The target was a bacterial flavodoxin, a small electron-transfer protein that carries a flavin cofactor.

Target sequence: MSKILVAYFSASGVTARAAQAIAAAVGGDLYEIAPAQPYTAADLDWTNKQSRSSLEMRDTACRPALAAAVENIQQYDTVFVGFPIWWGIEPRAVDTFLESGDFSGKVMVPFSTSGGSAMPPAERHLREQYPALTWEAGQLVTPRTAGAWAQSALGQ

Starting nanobody (VHH) sequence: QVQLVESGGGLVQAGGSLRLSCAASRSILSNYIVGWYRQAPGKQRELVADIYIDGGTDYADSVKGRFTIARDNAKNTAYLQMNSLKPEDTAVYYCNALRIGVLSASLWGQGTQVTVSS

Co-folded model of the target and the binder:
Amino acid sequence: MSKILVAYFSASGVTARAAQAIAAAVGGDLYEIAPAQPYTAADLDWTNKQSRSSLEMRDTACRPALAAAVENIQQYDTVFVGFPIWWGIEPRAVDTFLESGDFSGKVMVPFSTSGGSAMPPAERHLREQYPALTWEAGQLVTPRTAGAWAQSALGQ
Amino acid sequence: QVQLVESGGGLVQAGGSLRLSCAASRSILSNYIVGWYRQAPGKQRELVADIYIDGGTDYADSVKGRFTIARDNAKNTAYLQMNSLKPEDTAVYYCNALRIGVLSASLWGQGTQVTVSS
């Protein structure tokens, strides 16, 4: 039996709504990629070069600790991975998630939300960083488009 | 245990207005996205309006300019102001609150009927 995980990191909630729509549409389990230390508004201030988000994205080795591990990862055959685009790529918490368990053999499906950033640079970065994982084509989504897209991506 | 209670539904003539309320049983909504969904007979449930943690809002195309979502954190309540109502707006309206942070949680109200007569 195929099981689907919908993992996501969200700061403002837009990605969380998209993930909720995907999980409902495909019958997936939701998992929030939640840093152990939640971001504050000051942490998310991109105009401040010393803000936590700015420092994290400048440091390619940064791996913020997560609040909880995903339970029983081996049960899932397909993993949607959702995030807002930060500096053209995935936020570092997503990298922590991808390195926190064994995703070999799973079908990995990236999705993102953005007001102006494009998906291909983030998708390329994921494929380059994790070349041993099996990445399907990703998509920029909105909460309204995410469910139908996810069904199509799975051939449903 | 947190509960959401919707109110403000009812029967209204086309062109009229209603204000739906979604009250949470505890003072917690500041860490939640709050949204309104609706489901008409024979249709899928659709997301009508959202208010995000940063105050940003989003609306379905079918309601833009007619519906306004707001929240009052002091009253722990979210509102959907529905103006210029049409028969096509007839549905059961559900409040949803989605927590962002350490643990994701989704809360649903029981729904309130809105009926718009011609």

The site on the target comprised a loop at S10–G13, helix residues V14, A16, R17 and Q20, strand residue E32, and loop residues A34, P143 and R144. Numbering runs sequentially along each chain, not by an antibody scheme. All structures and binding effects here were computed, and only experiments could confirm them. Each step was compared with the reference, the best design up to that point.

## Step 1: I100L/S106D

With I100L/S106D, both in CDR3, computed binding went up. I100 had rested on target G13, whereas leucine, which branches farther from the backbone, lay against target S10 and A11. S106 had only grazed target Q20, but D106 hydrogen-bonded to it, while the bond from binder Y37 to Q20 disappeared. Either the shifted packing or the new polar partner could have helped. This variant became the reference.

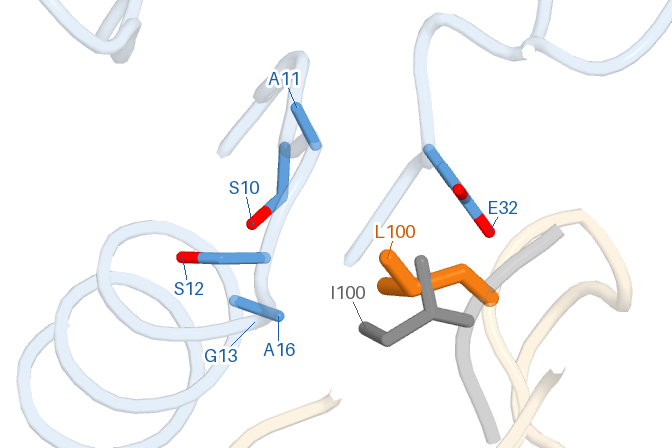
I100L beside target S10–G13, A16 and E32, with the old side chain gray, the new one orange and target residues blue. Here and below, any dashes link polar atoms that lie close in one sampled model; the text goes by what most predictions agree on, which may be fewer bonds.

## Step 2: L100R/L103M

The CDR3 pair L100R/L103M was predicted to be damaging. R100 formed a salt bridge with target E32, hydrogen-bonded to the S10 backbone and lay against S10 and A16. M103 lost leucine's contact with target Y31. Elsewhere, binder L98 gained packing on target R17 and binder S104 a hydrogen bond to target Y8, but CDR2 loosened: I53 let go of target S12, and Y59 of target R144. Those losses may have outweighed the attractive new salt bridge. The reference stayed.

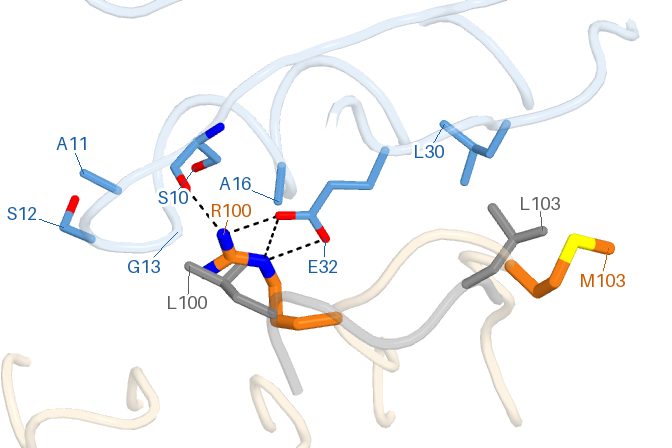
L100R/L103M with target S10–G13, A16, L30 and E32.

## Step 3: D50T/D58N

D50T/D58N, in CDR2, sent computed binding sharply down, and no reliable complex was modelled. Binder D50 had formed a salt bridge with target R17, and binder D58 with target R144. Threonine and asparagine can hydrogen-bond but cannot offset an arginine's charge. Charge pairing therefore seemed important, although the joint change could not show which bridge mattered more. Both aspartates were kept.

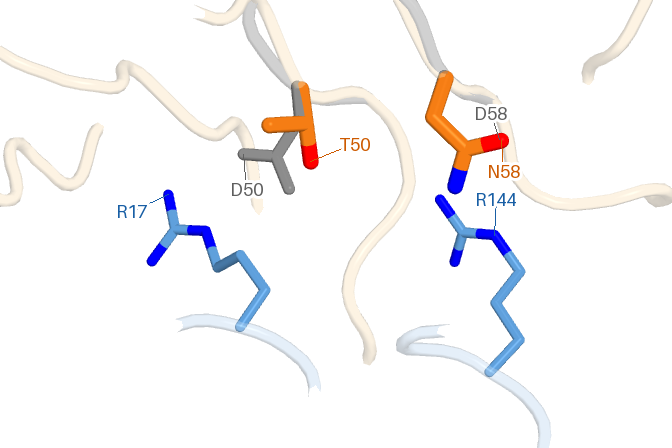
D50T/D58N laid onto the earlier design's pose, with target R17 and R144.

## Step 4: I33A/L100D

For I33A/L100D, computed binding fell steeply, leaving the binder's placement uncertain. I33 in CDR1 had covered target G13, which has no side chain and must be approached closely; alanine may have been too short. D100 replaced the nonpolar contact on target S10 and A11 with a negative charge that target E32 could repel. Neither mutation was kept.

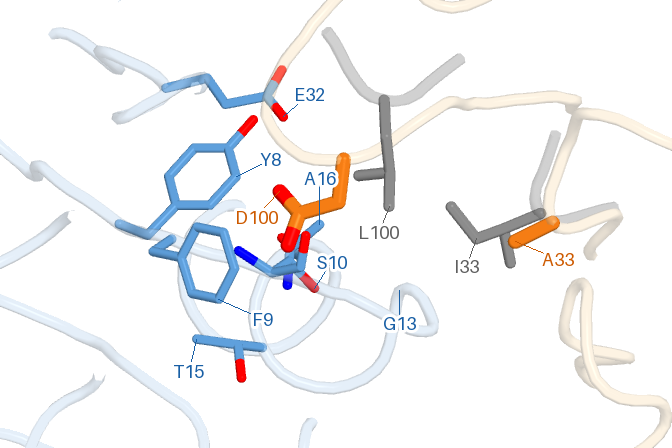
I33A/L100D laid onto the earlier design's pose, with target Y8–S10, G13, T15, A16 and E32.

## Step 5: N31K/I53L

N31K/I53L was predicted to be advantageous. Binder position 31, in CDR1, had no lasting target contact as either residue. In CDR2, L53 did what isoleucine had done, lying against target S12 and hydrogen-bonding to it backbone to backbone. The contacts did not explain the gain. Both mutations entered the reference.

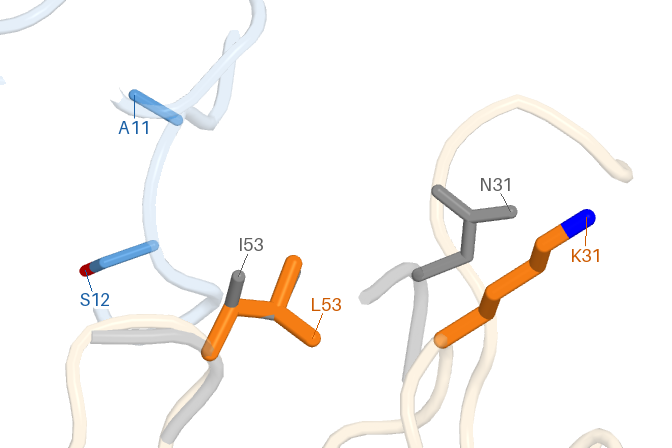
N31K/I53L with target A11 and S12.

## Step 6: L53E/D106S

L53E/D106S was predicted to be severely damaging, with no dependable binding geometry. Glutamate put a charge where L53 had packed against target S12, and serine removed the carboxylate that had hydrogen-bonded to target Q20. Since the starting design had docked with S106, L53E was the likelier cause, though it was not tested alone. The reference was unchanged.

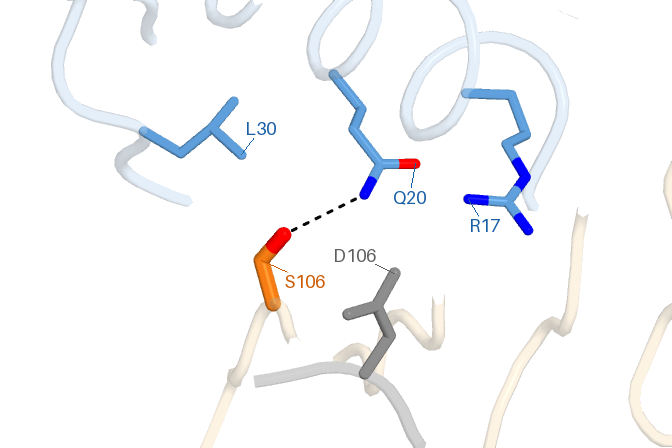
D106S with target R17, Q20 and L30.

## Step 7: G35W/L100N

Computed binding went far down with G35W/L100N, and the model settled on no trustworthy arrangement. G35 in CDR1 had sat at the edge of contact with target R17, where a bulky tryptophan might have crowded the arginine. Polar N100 also probably made a poor substitute for the leucine lying across target S10, A11 and E32. The pair was discarded.

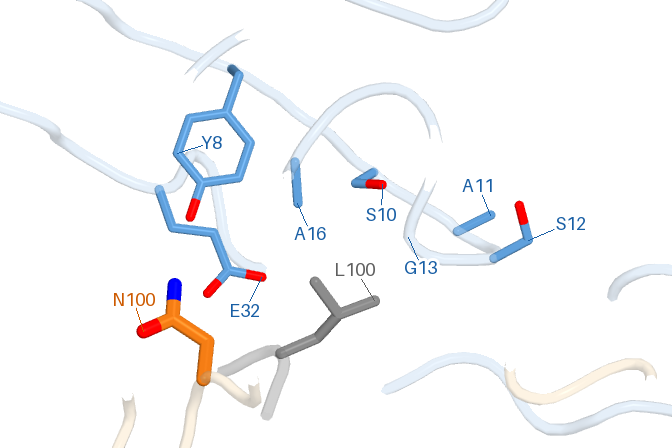
L100N laid onto the earlier design's pose, with target Y8, S10–G13, A16 and E32.

## Step 8: I33R/V34A

The CDR1 mutations I33R/V34A lowered computed binding drastically and gave no credible complex. Arginine placed a long, positive side chain over target G13, near the similarly charged target R17. V34 had only brushed R17, but this position usually points into a nanobody's core, so alanine might have weakened the loop's support. Neither was carried forward.

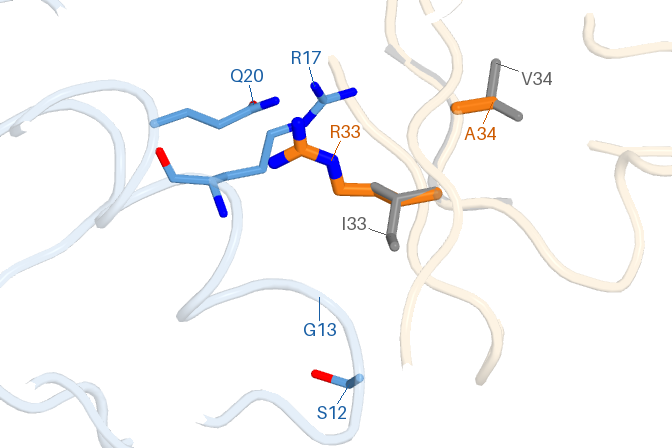
I33R/V34A laid onto the earlier design's pose, with target S12, G13, R17 and Q20.

## Step 9: I33M/Y52N

The prediction for I33M/Y52N was strongly damaging, and docking became unreliable. Y52 in CDR2 had spread its ring over target S12, G13 and V14, a surface asparagine was probably too small to cover. Methionine kept binder position 33 nonpolar but was longer and more flexible than the isoleucine on target G13. The reference held.

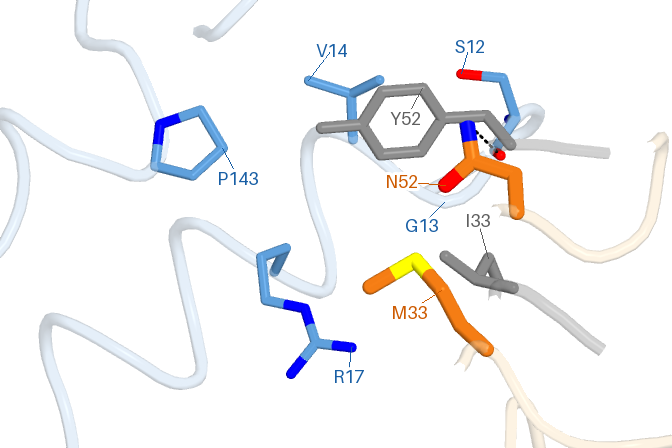
I33M/Y52N with target S12–V14, R17 and P143.

## Step 10: I33S/N96D

I33S/N96D brought a large drop in computed binding, without a well-defined complex. Serine removed most of the nonpolar cover on target G13. N96 in CDR3 had hydrogen-bonded to target R17, so aspartate might seem a natural upgrade. However, binder D50 already paired with that arginine, and another acid could have been redundant or repulsive. The two effects could not be separated, and both mutations were dropped.

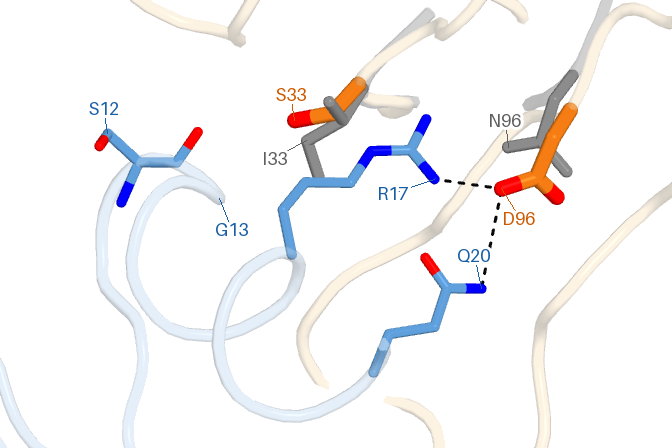
I33S/N96D with target S12, G13, R17 and Q20.

## Step 11: Y52W/Y59W

In CDR2, Y52W/Y59W was predicted to be highly damaging, and no convincing placement emerged. Y59 had bonded to target R144 through its backbone, which tryptophan could in principle also do. Y52 had lain directly on target S12–V14, where a larger ring might not fit. Together with step 9, this suggested a need for the right size as well as aromatic character. Both tyrosines stayed.

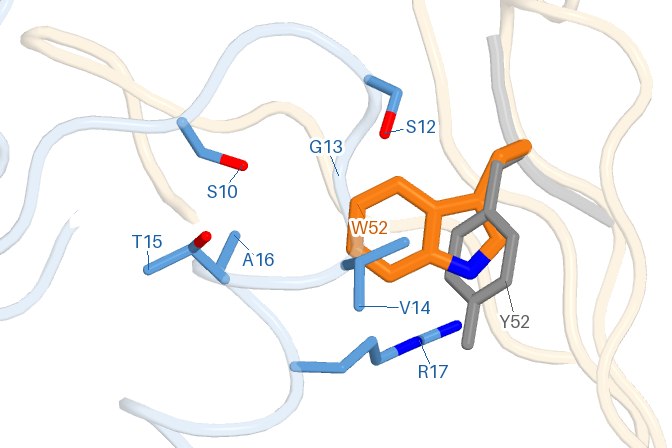
Y52W laid onto the earlier design's pose, with target S10 and S12–R17.

## Step 12: I33A/L100Q

Under I33A/L100Q, computed binding went down heavily, and the interface could not be modelled with confidence. Alanine again shortened the side chain over target G13, while glutamine replaced leucine's packing on target S10, A11 and E32 with a polar amide. A neutral residue at 100 thus fared poorly too, as the acid had in step 4, but the shared I33A could have accounted for both results. The reference remained.

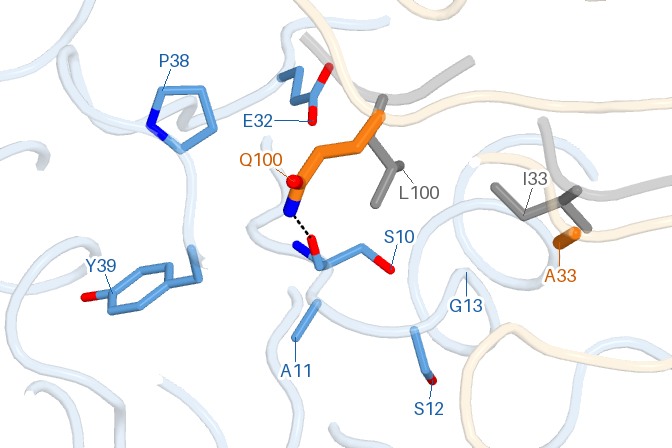
I33A/L100Q with target S10–G13, E32, P38 and Y39.

## Step 13: I33F/N96Q

I33F/N96Q was predicted to be very damaging, yielding no reliable binding mode. Both side chains grew: phenylalanine put a rigid ring against target G13, and glutamine lengthened the amide that had hydrogen-bonded to target R17. Crowding at the center of the site was a plausible explanation. Neither mutation was retained.

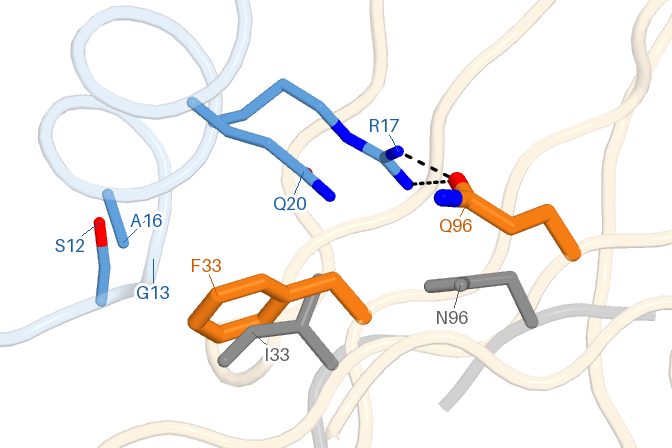
I33F/N96Q with target S12, G13, A16, R17 and Q20.

## Step 14: I33V/L103R

With I33V/L103R, computed binding went up. Where isoleucine had packed on target G13, V33 made only light contact with target S12, G13 and R17. Binder position 103 had no persistent contact before or after, so the contacts offered no clear reason for the gain. Valine did preserve isoleucine's nonpolar, beta-branched shape, unlike the other replacements tried at 33. This pair joined the reference.

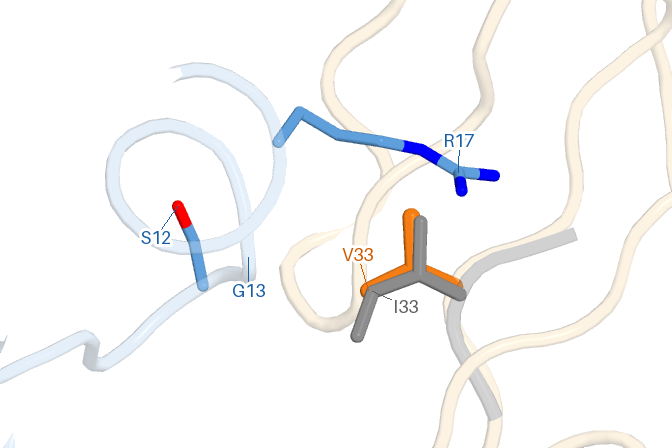
I33V with target S12, G13 and R17.

## Step 15: I28T/V34M

The CDR1 pair I28T/V34M was predicted to be tolerated, with computed binding about level. Binder position 28 made no sustained contact as either residue, and M34 only skimmed target R17, as valine had. Both positions apparently contributed little directly to the interface. The reference was kept.

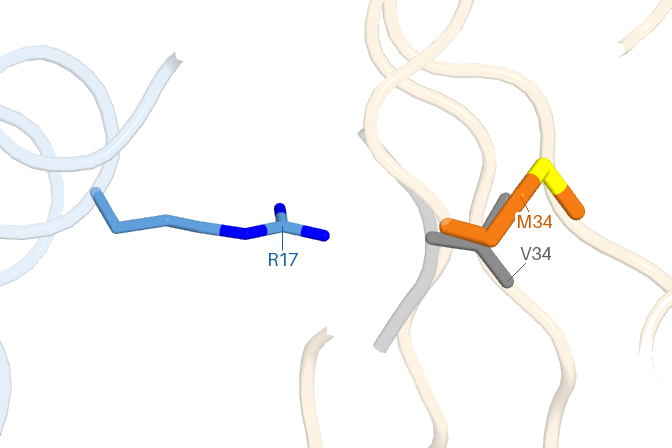
V34M with target R17.

## The resulting design

The best design came from step 14 and carried N31K/I33V/I53L/I100L/L103R/S106D. Its computed binding was far above that of the start, and its interface was modelled with confidence.

Final sequence: QVQLVESGGGLVQAGGSLRLSCAASRSILSKYVVGWYRQAPGKQRELVADIYLDGGTDYADSVKGRFTIARDNAKNTAYLQMNSLKPEDTAVYYCNALRLGVRSADLWGQGTQVTVSS

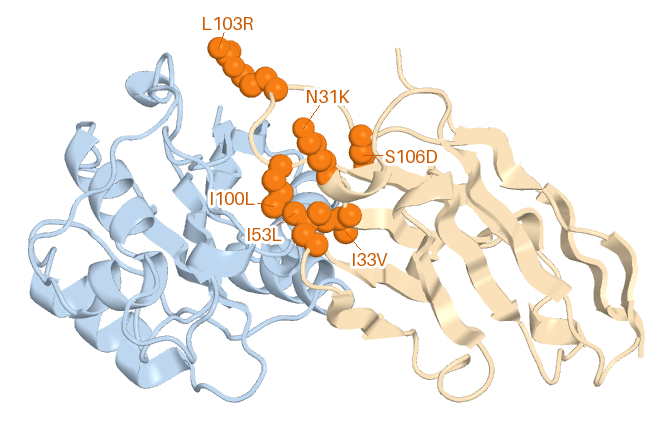
The whole final complex, with the target pale blue, the binder pale orange and side chains that differ from the start as orange spheres.

## What this target wanted from a binder

The predictions favored acidic and polar partners for the target's arginines. Binder D50 paired with target R17, supported by hydrogen bonds from N96 and framework Y37. Binder D58 paired with target R144, which also met the side chain of L47 and the backbones of V48 and Y59. Binder D106 hydrogen-bonded to target Q20.

Over the target's S10–V14 stretch, they favored closely fitting, largely nonpolar side chains: tyrosine at binder position 52, leucine at 53 and 100, and valine or isoleucine at 33. Binder D54 added packing on target S12, and backbone hydrogen bonds linked binder L53 to target S12 and binder G101 to target E32.

They disfavored neutralizing D50 and D58 together, putting charged or polar residues at 53 or 100, adding bulk at 35, replacing Y52 or N96, and departing from a small branched side chain at 33. Because mutations always came in pairs, these warnings applied most firmly to the combinations tested.